# Side-chain swaps in a minibinder against dihydrofolate reductase

The target is dihydrofolate reductase from Legionellales.

Target sequence: MLTLVAAMSHNRVIGNAGTMPWHLPAELKHFKAVTLGKPVIMGRTTFESLPGPLPKRHNIVVSRQHHLAFDGVTVCSSIEDAIALTRSDEDVIIMGGASLYEQTINHADRMILTLIDLNTPGDTYFPEWNESNWENVKEVTHPVTDINTTAFRCVWLQRKFSS

Starting binder: MTDEEIIAEAERWLYRASLDFWRAPQKSSTPRQRRALAKRHQARVEARGRKVVAANGGIADTLRQLFEDAVDAGFLRLAYAAQ

The two are predicted to dock like this:
């Protein structure tokens, strides 16, 4: 199963100049919960911002640079090669960035999206999707709190038909 | 202190640490500088976690999980920022 996991503003912003305009601890806890113990595929730029691999997950990094090696990380030259390393019975997570979301959204089986109740300027976007192709099978809402200063909801979208 | 009070104090400390980390990148613009801040934040959280866990053996597993979650959240914060 191929699952996209992303957090975005109302206008689908996922990043702006290498920054994000929100700090939502409950959203980060959600992201950990849906990815823990699974293969996670990310782009090289995303990985190089990290102090190390995401703990307790199989980190797979997509890079066209054939000589890259990182301790505790699998490096692949393409998204297809990254997916091929995983078993068919695994829940394989795409965690971005924008290029990987764009390459995979049309054949993903599921999306777990955090929809943040904020319009914000951005330079990096999650791709548009046709809502008629997706069933909302679970939703969790998070109101504004002292700690989470913006409301958000987490939606589990299942693809209605295999193409 | 009760177990609940110990957990609540740890959560308040972790929240303050997360705010310090979130605000720090506003003064740093390069990926290298962000990684250095992230490594410092991780070390700070892990060091505090070791002290709190050692002091509270009866709920050590709960506290260990809480601090591991906070380290993980720091990594994810950077992954989001790099998108």
């Amino acid at each position: 199963m191929l699952t996209l996991v992303a957090a975005m503003s109302h206008n689908r912003v996922i990043g702006n100049a290498g920054t994000m305009p929100w700090h939502l601890p409950a959203e980060l806890k959600h992201f950990k919960a849906v990815t823990l113990g699974k293969p996670v595929i990310m782009g090289r730029t995303t990985f190089e911002s990290l102090p190390g691999p995401l703990p307790k997950r199989h980190n797979i990094v997509v890079s066209r640079q054939h000589h890259l090696a990182f301790d505790g990380v699998t490096v692949c030259s393409s998204i297809e090669d990254a997916i091929a390393l995983t078993r068919s019975d695994e829940d394989v997570i795409i965690m971005g960035g924008a290029s990987l979301y764009e390459q995979t959204i049309n054949h993903a089986d599921r999306m777990i999206l955090t929809l943040i109740d904020l319009n914000t300027p951005g330079d990096t976007y999650f791709p548009e999707w046709n809502e008629s192709n997706w069933e909302n099978v679970k939703e969790v809402t998070h109101p504004v709190t002292d700690i989470n200063t913006t409301a958000f909801r987490c939606v589990w979208l299942q693809r209605k038909f295999s193409s | 202190m009760t177990d609940e009070e110990i957990i609540a104090e740890a959560e308040r400390w972790l929240y303050r640490a997360s705010l310090d980390f979130w605000r720090a990148p506003q003064k740093s613009s390069t990926p290298r500088q962000r990684r250095a801040l992230a490594k410092r934040h991780q070390a700070r959280v892990e060091a505090r976690g070791r002290k709190v866990v050692a002091a509270n053996g009866g709920i050590a597993d709960t506290l260990r999980q809480l601090f591991e979650d906070a380290v993980d959240a720091g990594f994810l914060r950077l992954a989001y920022a790099a998108q």

All structures and binding effects described here are computed predictions, not measurements.

## L78R

The first mutant, L78R in binder helix 3, has much lower predicted affinity than the starting design, which remains the baseline. The leucine rests against target L50, whereas the arginine mutant cannot be placed reliably on the target. A long, charged side chain probably suits this nonpolar spot poorly.

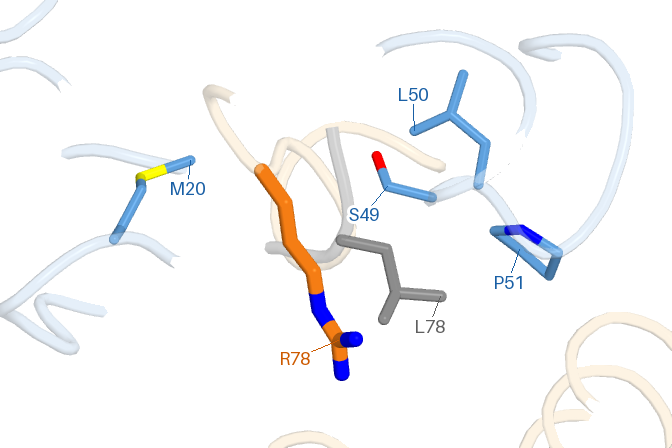
L78R near target M20, S49, L50 and P51, with the old side chain gray, the new one orange and target residues blue. Throughout, dashed lines are the polar contacts of just the one model drawn; the text goes by what most predictions agree on, which may be fewer bonds.

## A73V

A73V, also in helix 3, is predicted to be neutral and is not kept. Both side chains touch target L28, and binder D72 gains a contact with target P55. The extra bulk seems to be tolerated without adding much.

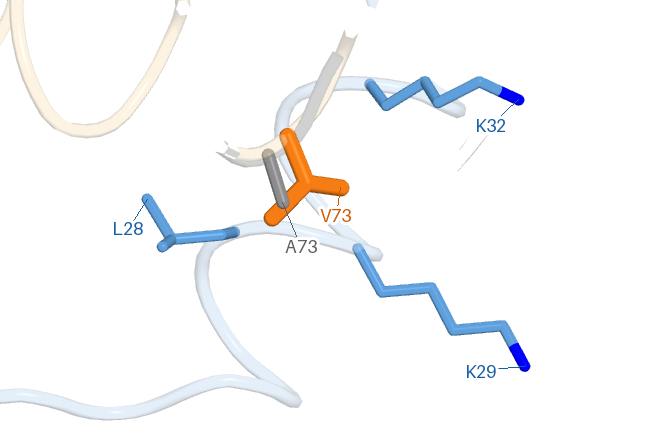
A73V beside target L28, K29 and K32.

## A79V

Predicted affinity is much higher with A79V, and this helix 3 mutant becomes the baseline. Alanine only grazes target T46, L50 and M95, while valine packs against these residues and reaches F31 and L54 too. Its branched side chain probably fills a largely hydrophobic hollow, outweighing a lost contact between binder Q83 and target G97.

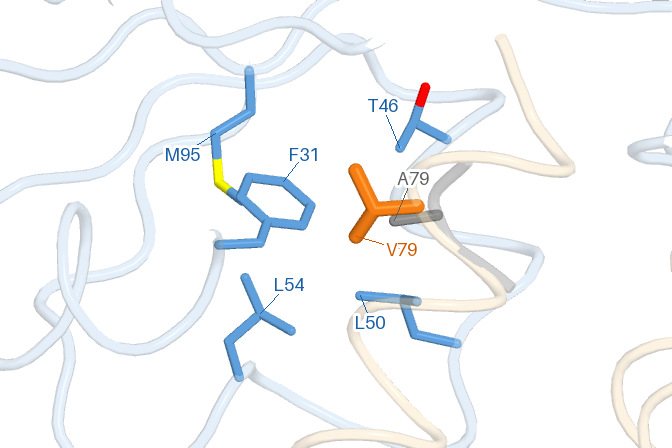
A79V among target F31, T46, L50, L54 and M95.

## P25V

In binder helix 1, P25V leaves predicted affinity about the same, so the baseline keeps proline. Proline has no consistent target contact, and valine merely brushes target T19. Hydrogen bonds appear from binder Q26, R77 and A81 to the backbone of target M20, W22 and T19, respectively, but bring no evident net benefit.

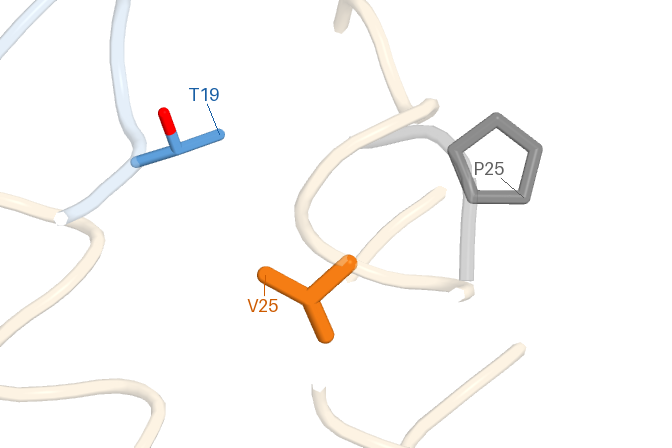
P25V near target T19, with the old binder laid onto the new pose.

## R77M

The helix 3 swap R77M is predicted to be beneficial and joins A79V in the baseline. Methionine lies against target M20 and L28, just as arginine does, and binder Y15 gains a contact with target H23. The likely advantage is that methionine covers a hydrophobic patch without bringing a charge to it.

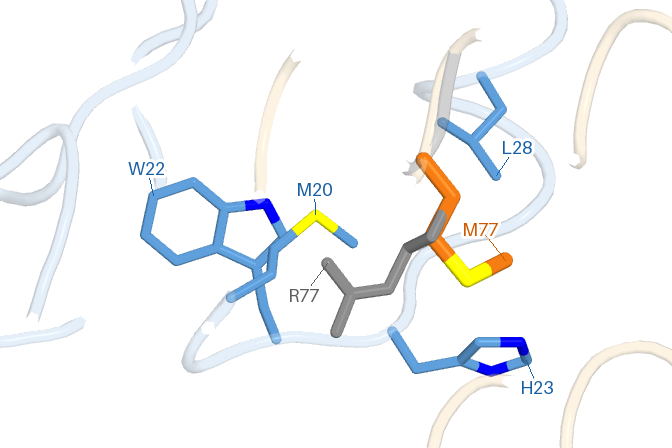
R77M with target M20, W22, H23 and L28.

## D72V

D72V is predicted to be strongly deleterious and is dropped. This helix 3 aspartate touches target K32 and forms a salt bridge with target R57. Valine contacts target K32 and P55 but cannot pair with the arginine, and binder V79 loses its packing against target L50 and L54. Both losses plausibly contribute.

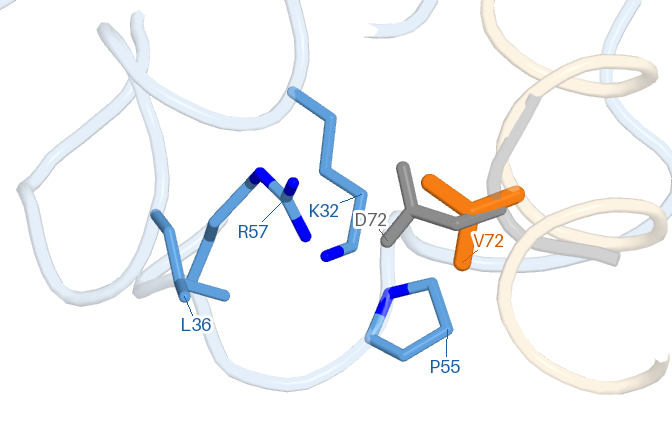
D72V with target K32, L36, P55 and R57.

## L76Y

With L76Y in helix 3, predicted affinity is much lower, so leucine stays. Tyrosine retains leucine's contacts with target F31, K32 and L54, reaches L28 and hydrogen-bonds to R57. Despite further gains elsewhere, binder V79 loses contact with target F31 and L50, and binder E68 loses its salt bridge to target K56. The large ring may displace its neighbors, a reminder that added contacts need not mean a better fit.

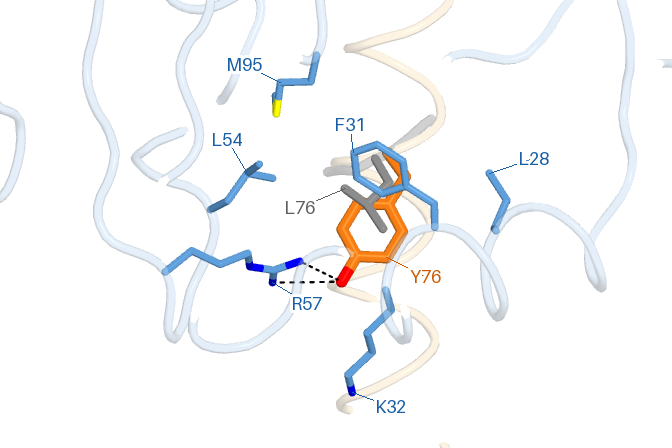
L76Y among target L28, F31, K32, L54, R57 and M95.

## E68V

E68V is predicted to be harmless but offers no gain, and the baseline stands. The swap removes the salt bridge from helix 3 to target K56, and valine finds no lasting partner. Binder V79 also slips off target L50, while binder W22, P31 and R35 gain contacts. Either those gains compensate or this bridge contributes little.

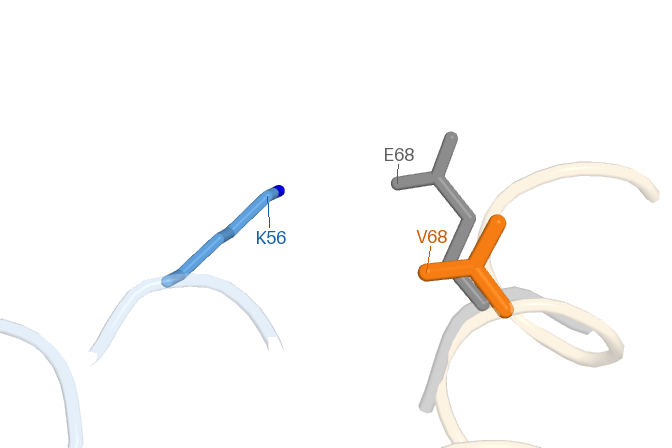
E68V beside target K56.

## D69L

The neighboring swap D69L is predicted to be harmful and is set aside. Aspartate forms a salt bridge with target K32, whereas leucine simply lies against target K29 and K32. Nonpolar contact appears to be a poor substitute for a negative charge beside these lysines.

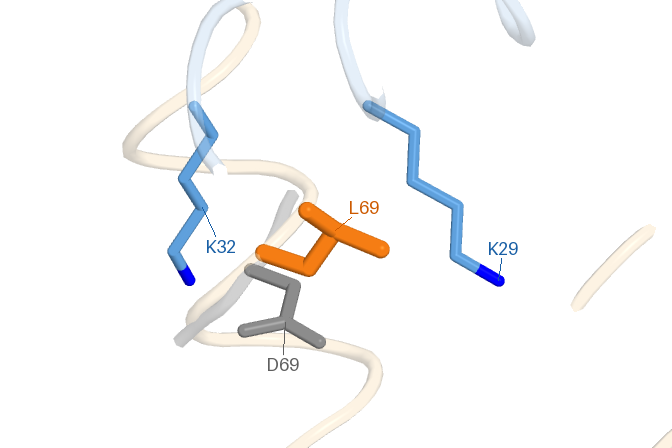
D69L beside target K29 and K32.

## Q83I

At the binder's C-terminus, Q83I gives much lower predicted affinity and is not adopted. Glutamine touches target I14 and hydrogen-bonds to the backbone of target M95. Isoleucine contacts target I14 and G97, but its side chain cannot make that hydrogen bond, which probably explains the penalty.

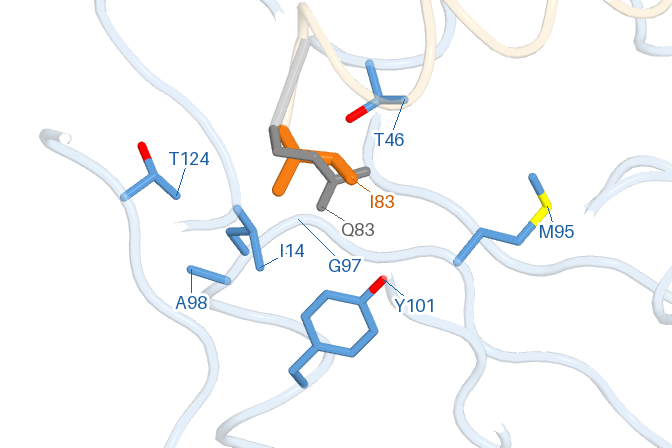
Q83I with target I14, T46, M95, G97, A98, Y101 and T124.

## A38V

A38V, in helix 2, is predicted to be very harmful, leaving the baseline unchanged. Alanine sits against target P51, and the valine mutant yields no dependable model of the complex. Crowding against the proline ring is a reasonable inference, although there are no modelled contacts to confirm it.

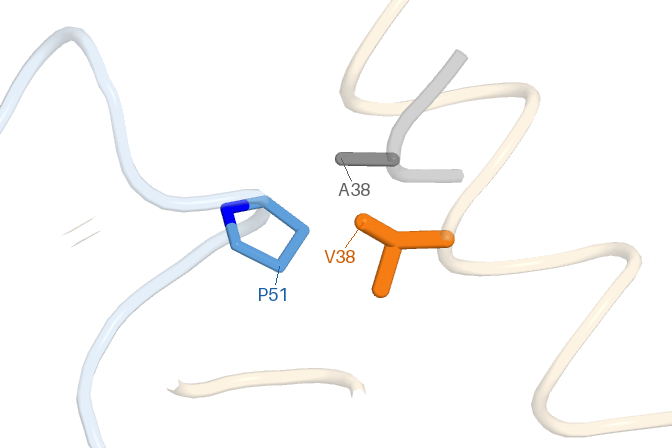
A38V beside target P51.

## R48E

Reversing a charge in helix 2 with R48E is predicted to be neutral, and the swap is not carried forward. Neither side chain engages the target consistently, which fits the lack of effect.

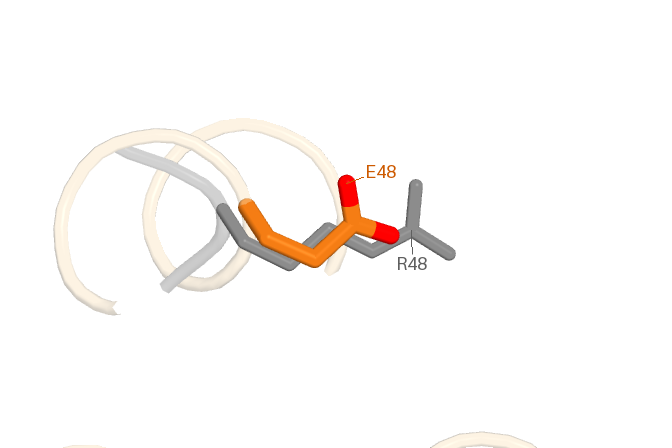
R48E, with no target residue close enough to be drawn.

## P25V on the R77M+A79V baseline

On this baseline, P25V gives higher predicted affinity and is kept. Valine again only skims target T19, where proline has no stable contact, and binder Q26 again gains a hydrogen bond to the backbone of target M20. Removing proline may free helix 1 to make that bond. However, the bond also forms in the earlier, neutral mutant. The two backgrounds differ only by R77M, so the effect may depend on position 77, but the contacts do not settle why.

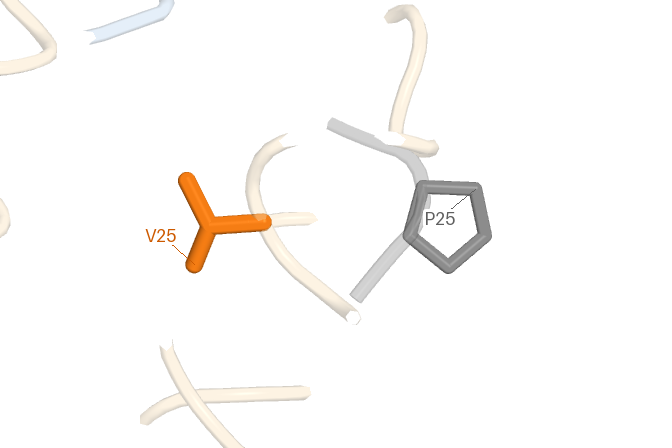
P25V, with the old binder laid onto the new pose and no target residue near enough to be drawn.

## A38G

A38G is predicted to be helpful and enters the baseline. Glycine keeps only a faint trace of alanine's contact with target P51. In exchange, binder R34 hydrogen-bonds to target S49, binder R35 forms a backbone-to-backbone hydrogen bond with that serine, and binder L78 reaches target P51. Losing the methyl group probably lets helix 2 settle closer to the target, a reading that also fits the large penalty for valine.

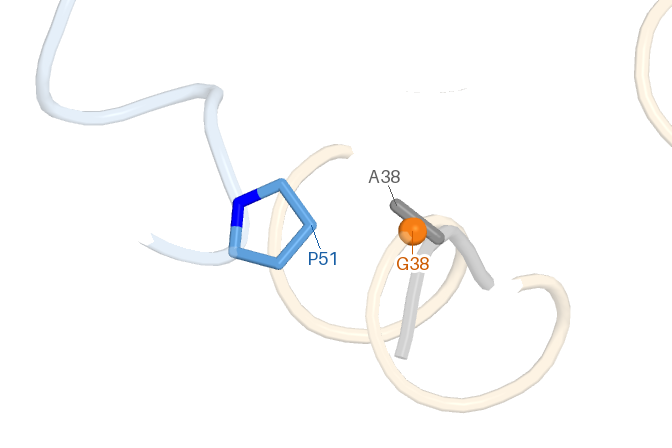
A38G beside target P51.

## A82S

Predicted affinity is essentially unchanged by A82S, at the end of helix 3, so alanine is retained. Serine preserves the contact with target T46 and adds a hydrogen bond to it. That bond may only repay the cost of taking the hydroxyl group out of water.

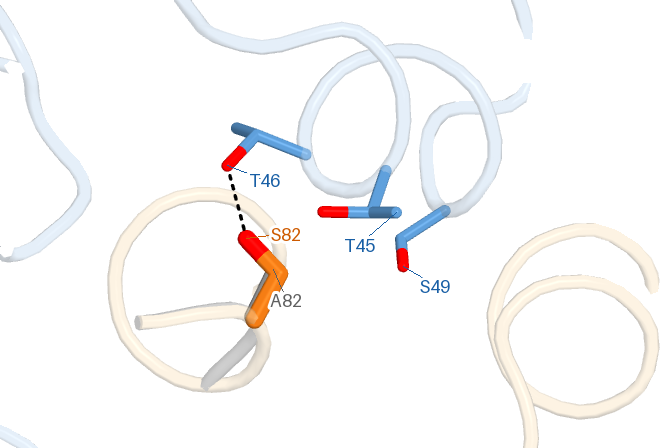
A82S with target T45, T46 and S49.

## P25V+A38G+R77M+A79V

The best design overall carries P25V+A38G+R77M+A79V, and its predicted affinity is much higher than that of the starting binder.

Final sequence: MTDEEIIAEAERWLYRASLDFWRAVQKSSTPRQRRALGKRHQARVEARGRKVVAANGGIADTLRQLFEDAVDAGFLMLVYAAQ

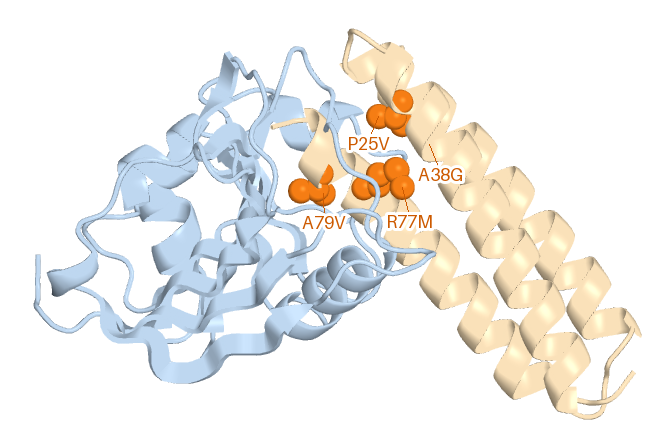
The whole final complex, with the target pale blue, the binder pale orange and the side chains that differ from the start as orange spheres.

## What this target wants from a binder

The predictions favor a closely fitted hydrophobic face on binder helix 3. L76, M77, L78 and V79 together cover target M20, L28, F31, L50, L54 and M95. Size matters as well as chemistry: valine is much better than alanine at 79, but tyrosine is much worse than leucine at 76. Arginine fares worse than the nonpolar alternative at both 77 and 78.

Around that face, the predictions favor specific polar partners. Binder D69 and D72 pair with target K32 and R57, and binder Q83 bonds to the backbone of target M95. Binder F75 and Y80, along with Y15, S18 and W22 in helix 1, also line the modelled interface, although no mutant tests them.

Glycine is the favored residue at binder position 38, opposite target P51, and valine is favored at binder position 25 when M77 is present. The swaps tried at binder positions 48, 68, 73 and 82 make little predicted difference. The changes the predictions warn against are added bulk at 38 or 76, positive charge on the hydrophobic face, and nonpolar replacements for D69, D72 or Q83.